Designing a nanobody against a MarR family regulator

The surface covered by this nanobody lay on a MarR family EPS-associated transcriptional regulator from Omnitrophica bacterium. It took in a helical stretch with acidic residues, a proline in the adjoining loop, strands bearing a lysine and leucines, and another helical stretch with a phenylalanine. Every structure and outcome described here was computed, and none was measured.

Target sequence: MIEQAPREEILHIIRHLEDDPAATQRVLSNRLDISLGKTNYLLKELVKKGFIKVQSFSHNSGKLQKVNYLLTKEGFEERLRLTGYFLKAKEEEYNKMKKDWELLTNSPTQYSSSEVEKKPRRLLRLS

Starting nanobody: QVQLVESGGGLVQAEGSLRLSCLVSGDISYWLSMGWYRQAPGKQREFVARIRYYGSTSYADSVRGRFTISKDNSKKTLYLQMGSLQPEDTAVYYCRLVSGELYWGQGTQVTVSS

Structure prediction before any mutation:
Amino acid sequence: MIEQAPREEILHIIRHLEDDPAATQRVLSNRLDISLGKTNYLLKELVKKGFIKVQSFSHNSGKLQKVNYLLTKEGFEERLRLTGYFLKAKEEEYNKMKKDWELLTNSPTQYSSSEVEKKPRRLLRLS
Amino acid sequence: QVQLVESGGGLVQAEGSLRLSCLVSGDISYWLSMGWYRQAPGKQREFVARIRYYGSTSYADSVRGRFTISKDNSKKTLYLQMGSLQPEDTAVYYCRLVSGELYWGQGTQVTVSS
Repeated sequence: MIEQAPREEILHIIRHLEDDPAATQRVLSNRLDISLGKTNYLLKELVKKGFIKVQSFSHNSGKLQKVNYLLTKEGFEERLRLTGYFLKAKEEEYNKMKKDWELLTNSPTQYSSSEVEKKPRRLLRLS
Repeated sequence: QVQLVESGGGLVQAEGSLRLSCLVSGDISYWLSMGWYRQAPGKQREFVARIRYYGSTSYADSVRGRFTISKDNSKKTLYLQMGSLQPEDTAVYYCRLVSGELYWGQGTQVTVSS
């Protein structure tokens, strides 16, 4: 963690598990558009690091047992840290892209649509 | 330990209203979300509404605009205000809390007559 940039997929997995601890690996894989193998790997890493725990349970419908991926207190704290990290990273990416756009147009008014520029700024301010 | 006790269910006519309550007892050092789920006879339990620790709410499409989830921290109580009730809303309603464990209440019956 300290030595490497965090993975955005980790944040997305944690966010999904906040809402739905019973999400299957297949559901997570589809929602994040990553392979089932990568999903399994990331979940195992989250367990190893103590950010989630796995809990088995039986379903009343007569189906075989299912598992819950429950966020630990450490996982909840990591969720907050990752959100802050990626918020800052995306702000830097936005500023870079805005500079590039200004350079490509050779003028701030070359496309002459203030509506496009206002929409991104309003969304950033409202979030 | 943490326990969830639902109340406020009952029989109500179509277009009527009910307010469900879920009292949380016990000590919780942190929580992630609280919500309501429901299960009609012969159907799987389905999501109804959720409120997250940072205040964001989510609703199933079938109840959006008719139901409102809220929480009173001083009373340790989660609410579901149900309006414009229809017979299709007939189900057992369950309170759920996610913290580091997954807690469910025993459920409260809501029956909407036509």

Numbering runs sequentially along each chain, not by an antibody scheme. In the starting model, binder CDR1 residues Y30 and L32 lay against the target's L71 to F76 segment. In CDR2, R50 and R52 formed salt bridges with target D19, while Y53 rested on target F76 and L80. CDR3 reached target D19 through R96, P21 through V98, and K53 through G100 and E101. Each trial was made on, and compared with, the best design so far, called the baseline.

1. The Y30F/E101Y variant, set against the baseline, was a weaker predicted binder. Without its hydroxyl, binder residue 30 lost hydrogen bonds to the backbone of target L71 and K73, though the ring stayed against T72 and K73 and reached F76. Binder residue 101 gave up its salt bridge to target K53 and its hydrogen bond to Q55. Either change could have been responsible.

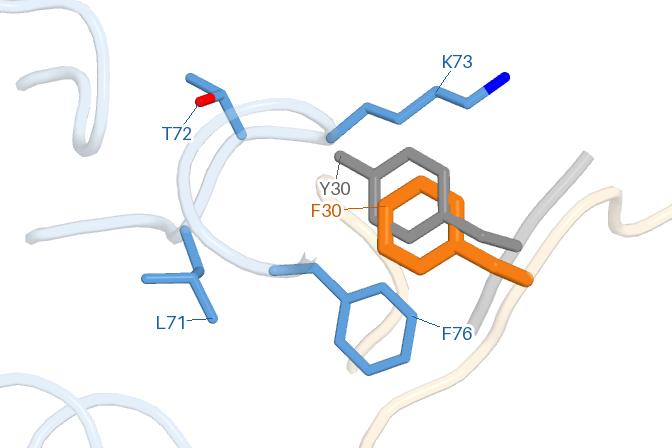
Y30F beside target L71, T72, K73 and F76, with the old side chain gray, the new one orange and target residues blue. Here and below, any dashes link polar atoms that lie close in one sampled model; only those that persist from model to model count as bonds in the text.

2. With E101Y/L102F, the binder was expected to bind far less tightly. Binder E101 had paired with target K53, while L102 had only grazed P21, N68 and L70. The variant could not be placed reliably on the target, so no new contacts could explain the loss.

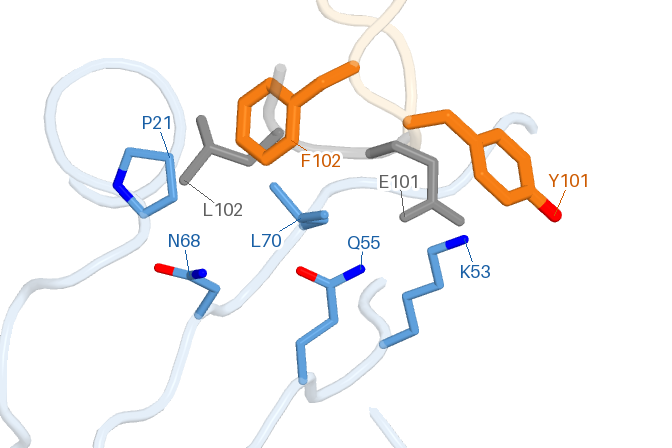
E101Y/L102F with target P21, K53, Q55, N68 and L70.

3. The predicted effect of L32W/R50N was much weaker binding. Binder L32 had nestled against target L71 and F76, and R50 had held both the carboxylate and the backbone of D19. The variant's position was uncertain. Tryptophan may have been too bulky, or asparagine, short and neutral, a poor substitute for arginine.

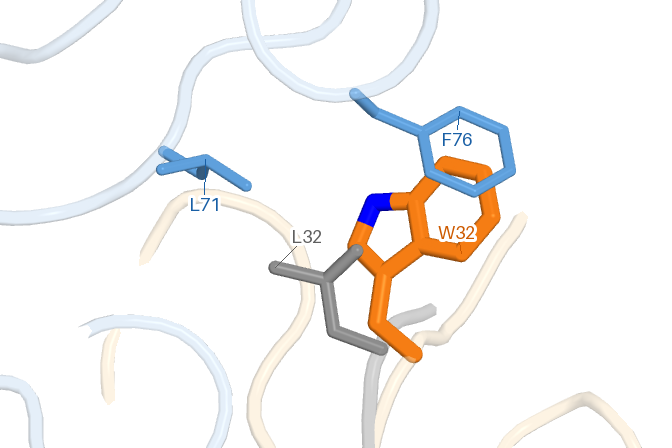
L32W, laid onto the earlier design's pose, with target L71 and F76.

4. The G100A/E101D variant was predicted to be about equivalent to the baseline and was not kept. Binder A100 retained the backbone hydrogen bond to target K53, and D101 retained the salt bridge. The bond to target Q55 disappeared, as did binder Y53's contact with L80, suggesting that neither was essential.

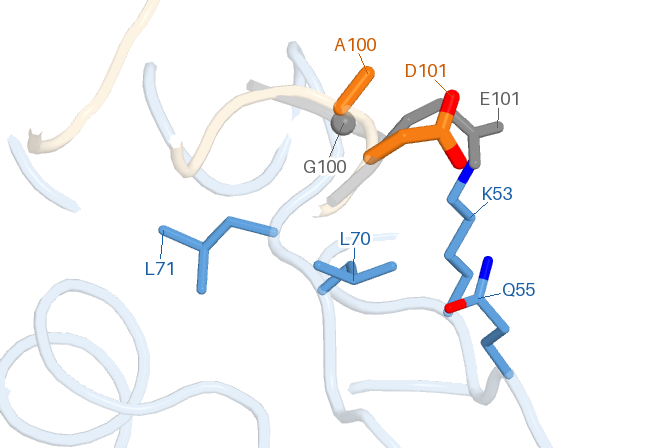
G100A/E101D with target K53, Q55, L70 and L71.

5. With Y30T/G100Q, the binder was expected to bind about as tightly, and the baseline stood. The small T30 lost tyrosine's contacts with target L71, T72 and K73, and binder Y53 again left L80. Binder Q100 kept its backbone bond to target K53 and now leaned on K73, perhaps making up for the missing ring.

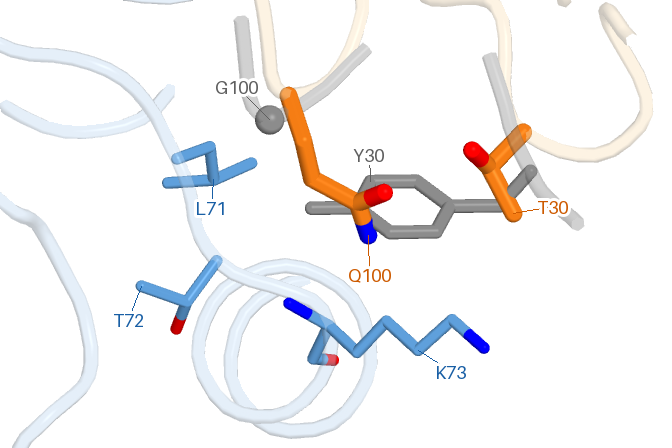
Y30T/G100Q with target L71, T72 and K73.

6. The computed effect of R52Y was far weaker binding. Binder R52 had formed a salt bridge with target D19, which neutral tyrosine cannot do, and no dependable arrangement of the complex emerged. Because this change came alone, it showed that position 52 mattered, probably through its positive charge.

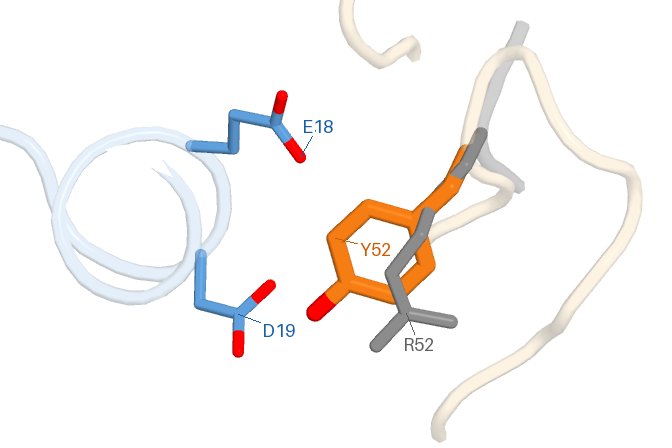
R52Y with target E18 and D19.

7. The S33W/S58D/G100E variant was a stronger predicted binder and became the baseline. Binder S33 had hardly reached target E18, whereas W33 hydrogen-bonded to the backbone of E18 and D19 and lay against D19. Binder E100 kept the backbone bond to target K53, added a salt bridge to it, and pressed against K53 and T72. Residue 58 made no lasting contact in either form. Elsewhere, binder L32 met target E18 and L102 met L70, while R96 let go of D19 and V98 of P21. W33 and E100 were both plausible sources of the gain, but neither was tested alone.

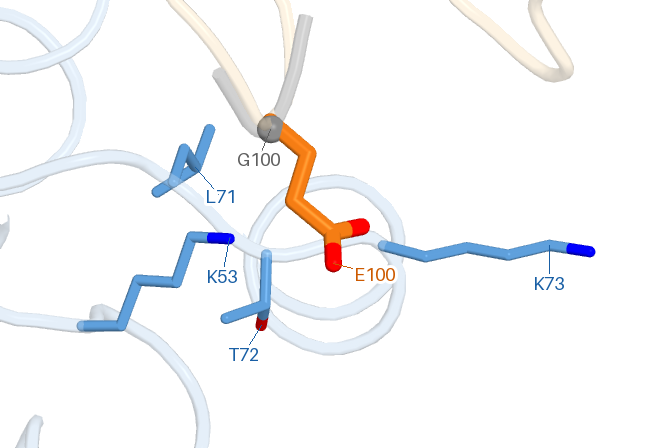
G100E with target K53, L71, T72 and K73.

8. With Y30W/E100Q/E101Y, the binder was expected to bind less tightly. W30 covered target L71, T72, K73 and F76 but lacked tyrosine's hydrogen bonds to the backbone. Replacing the glutamates left target K53 without an acidic partner, and binder R50 also lost its salt bridge to D19. The larger rings apparently did not repay these polar losses.

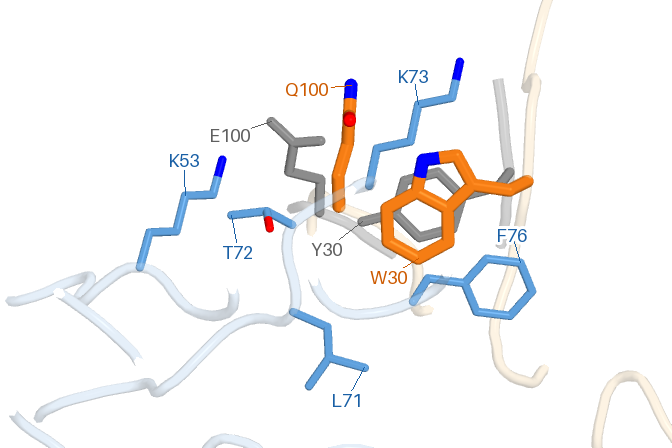
Y30W/E100Q with target K53, L71, T72, K73 and F76.

9. The predicted effect of V98L was stronger binding, and the change was carried forward. Binder V98 had only skimmed target E18 and P21, but leucine, longer by a carbon, settled against P21. Better nonpolar contact with the proline ring probably explained the gain, which came even though binder E100 drew away from target T72.

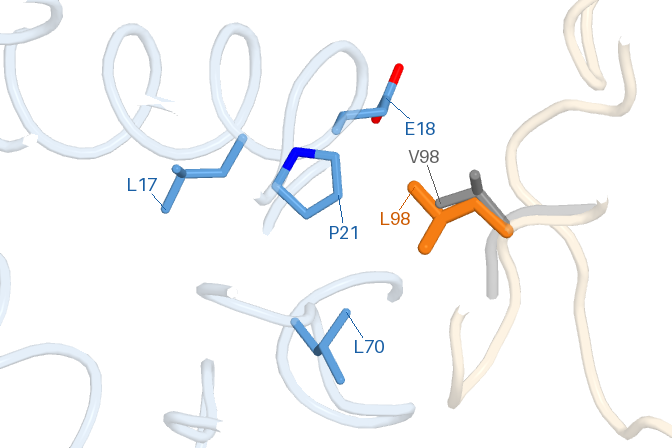
V98L with target L17, E18, P21 and L70.

10. The Y53T/E100Q variant was modelled as a weaker binder than the baseline. Binder Y53 had lain across target E18 and F76, while threonine made no lasting contact. Q100 gained a backbone bond to target K53, which E100 now scarcely reached. Binder Y54 moved onto F76, but W33 lost its bond to target D19, and D58 came close to that like-charged residue. Losing the ring at 53 seemed the likelier cause.

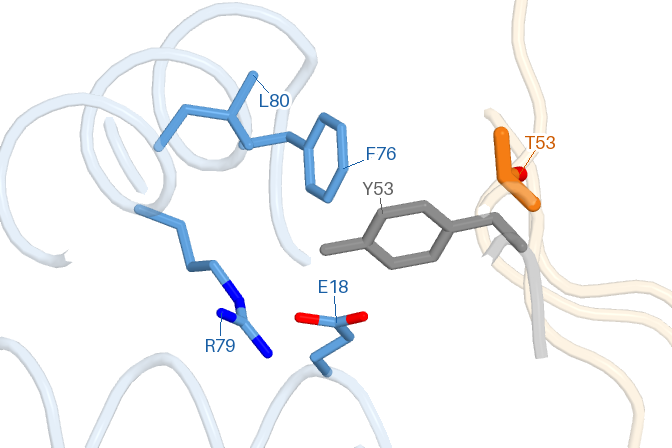
Y53T with target E18, F76, R79 and L80.

11. With Y30F/L102F, the binder was expected to bind more tightly, and both changes entered the baseline. F30 gave up the backbone hydrogen bonds but stayed against target T72, K73 and F76. Binder F102 spanned target P21 and L70, where leucine had engaged only P21. Binder E100 gained contact with T72 and a bond to the K73 backbone, while E101 released target K53 and Q55. Each change had earlier fared badly alongside E101Y, so that partner, or the older baseline, may have caused those losses.

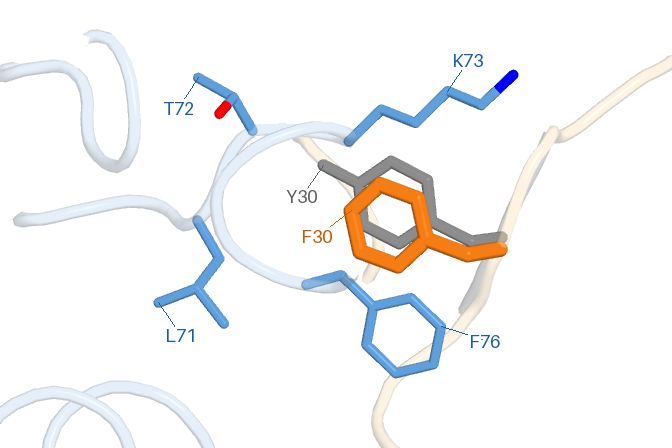
Y30F with target L71, T72, K73 and F76.

12. The expected effect of W33L/R50K/L98R was much weaker binding. L33 could not reproduce tryptophan's bonds to the backbone of target E18 and D19. K50 kept the salt bridge to D19 but lost arginine's backbone bond and close packing, and binder Y53 parted from E18. R98 bonded to the backbone of target L17 and E18 and lay along E18 and P21, evidently without making up the difference.

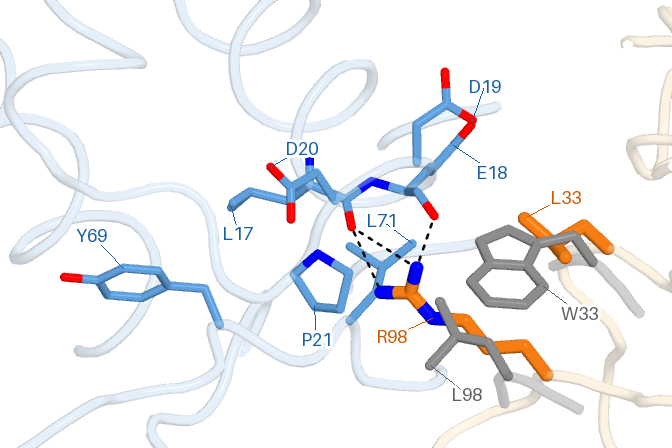
W33L/L98R with target residues including L17, E18, D19 and P21.

13. The S29K/R50N/Y54F variant was a far weaker predicted binder. Binder residue 29 still touched target K73, and residue 54 remained marginal. N50, however, lost arginine's whole hold on target D19, while binder W33 lost its bond to D19 and Y53 its contact with E18. As in trial 3, R50N was a reasonable suspect, though it was not isolated.

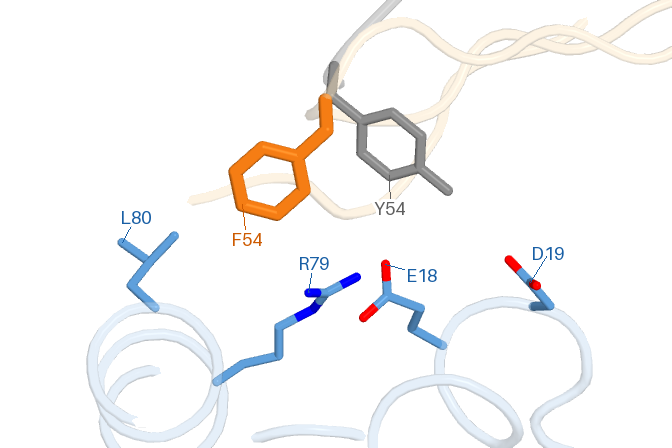
Y54F with target E18, D19, R79 and L80.

14. With Y53L/L98I, the binder was expected to bind much less tightly. L53 still met target F76 but lost tyrosine's hydrogen bonds to E18 and R79. Isoleucine, branched nearer the backbone than leucine, only brushed target P21. Binder Y54 stepped in against E18 and F76, while W33 lost its bond to D19. Being hydrophobic was apparently not enough at one or both positions.

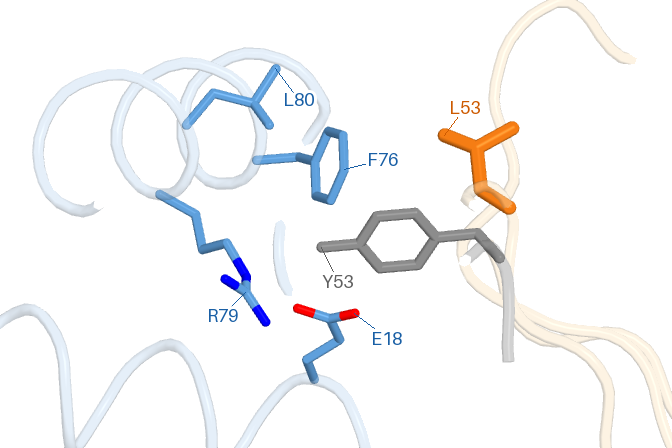
Y53L with target E18, F76, R79 and L80.

15. The modelled effect of L32K/L98Y was far weaker binding. K32 kept leucine's contacts with target E18, L71 and F76, Y98 spread from P21 onto E18 and L70, and both bonded to the L71 backbone. These contacts did not explain the result. Burying a charge may have been costly, or the larger tyrosine may have displaced its neighbours, since binder F30 and E100 left target T72 and Y53 lost its bond to R79.

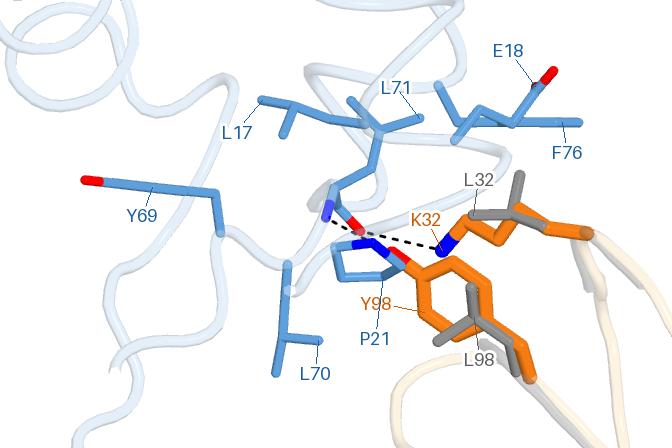
L32K/L98Y with target residues including E18, P21, L70, L71 and F76.

16. The E100P variant, set against the baseline, was a weaker predicted binder. Binder E100 had rested on target T72 and bonded to the K73 backbone, whereas proline merely grazed L70 and L71. Binder E101 regained its salt bridge with target K53, but F102 left L70. Proline's rigid ring may have reshaped CDR3.

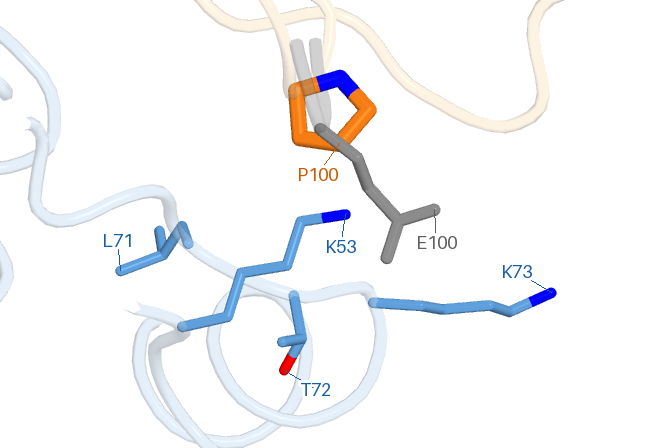
E100P with target K53, L71, T72 and K73.

17. With S99L, the binder was expected to bind far less tightly. Both side chains scarcely reached target L71, so direct contact offered no explanation. Elsewhere, binder F30 left target T72, W33 lost its bond to D19, and Y53 lost its bond to E18. The bulkier residue may have disturbed how the binding loops sat together.

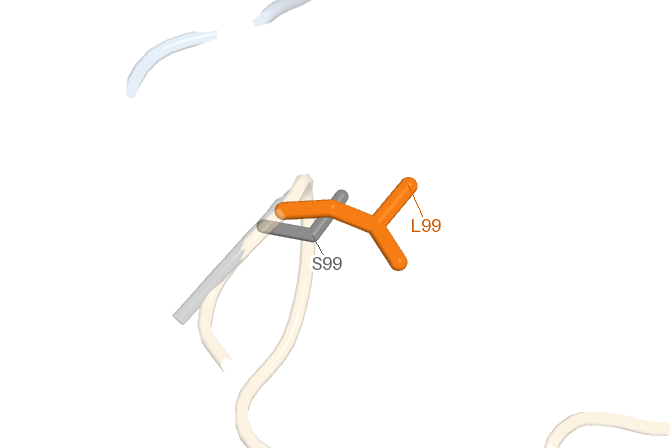
S99L, with no target residue close enough to be drawn.

18. The predicted effect of S29N/Y53R was weaker binding. N29 lost serine's contact with target K73. R53 stayed on target F76 but lost tyrosine's contact with E18 and its bond to R79, whose positive charge may have repelled it. Binder D58 also approached the like-charged target D19, while E100 gained a salt bridge with K53.

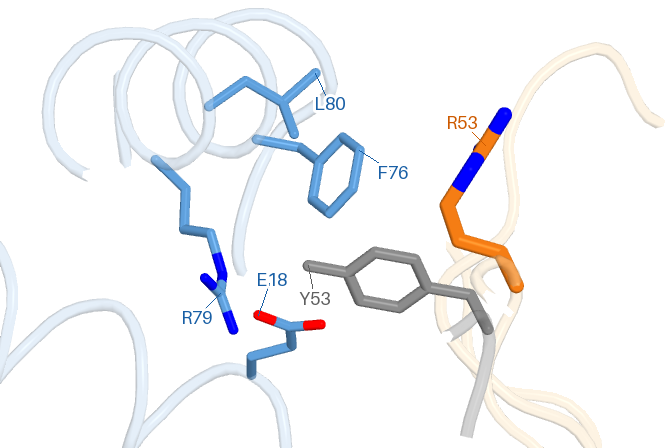
Y53R with target E18, F76, R79 and L80.

The best design was the baseline reached in trial 11, carrying Y30F/S33W/S58D/V98L/G100E/L102F. It was predicted to bind far better than the starting nanobody, and its interface was modelled with confidence.

Final nanobody: QVQLVESGGGLVQAEGSLRLSCLVSGDISFWLWMGWYRQAPGKQREFVARIRYYGSTDYADSVRGRFTISKDNSKKTLYLQMGSLQPEDTAVYYCRLLSEEFYWGQGTQVTVSS

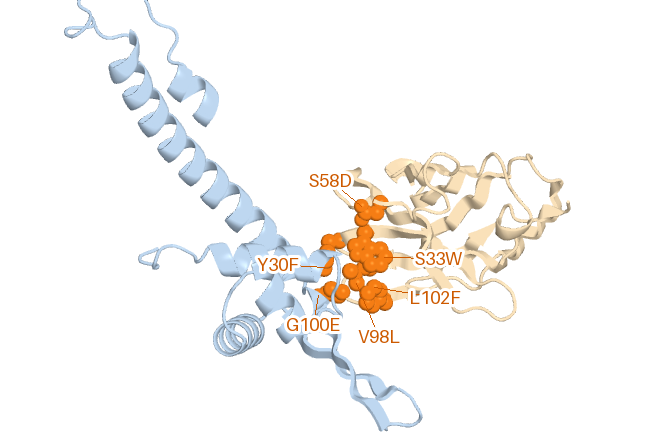
The final complex, with the target pale blue, the binder pale orange and side chains that differ from the start as orange spheres.

At the target's acidic E18 and D19, the predictions favored arginines at binder positions 50 and 52 for salt bridges, with tryptophan at 33 to bond to the backbone. Tyrosine suited position 53, where it could both lie on target F76 and hydrogen-bond to E18 and R79.

Across the rest of the site they favored well-fitted, mostly nonpolar side chains: binder F30 and L32 around target L71 to F76, L98 on P21, and F102 across P21 and L70. The hydroxyl at 30 appeared dispensable. Glutamate at 100 served against target T72 and K73, and the best design needed no salt bridge to K53.

The clearest things to avoid, each tested alone, were tyrosine at 52, leucine at 99 and proline at 100. Combined changes also cautioned against replacing R50 or Y53, against tyrosine at 101, and against bulk or charge at 32 and 98, even where the new side chain added contacts.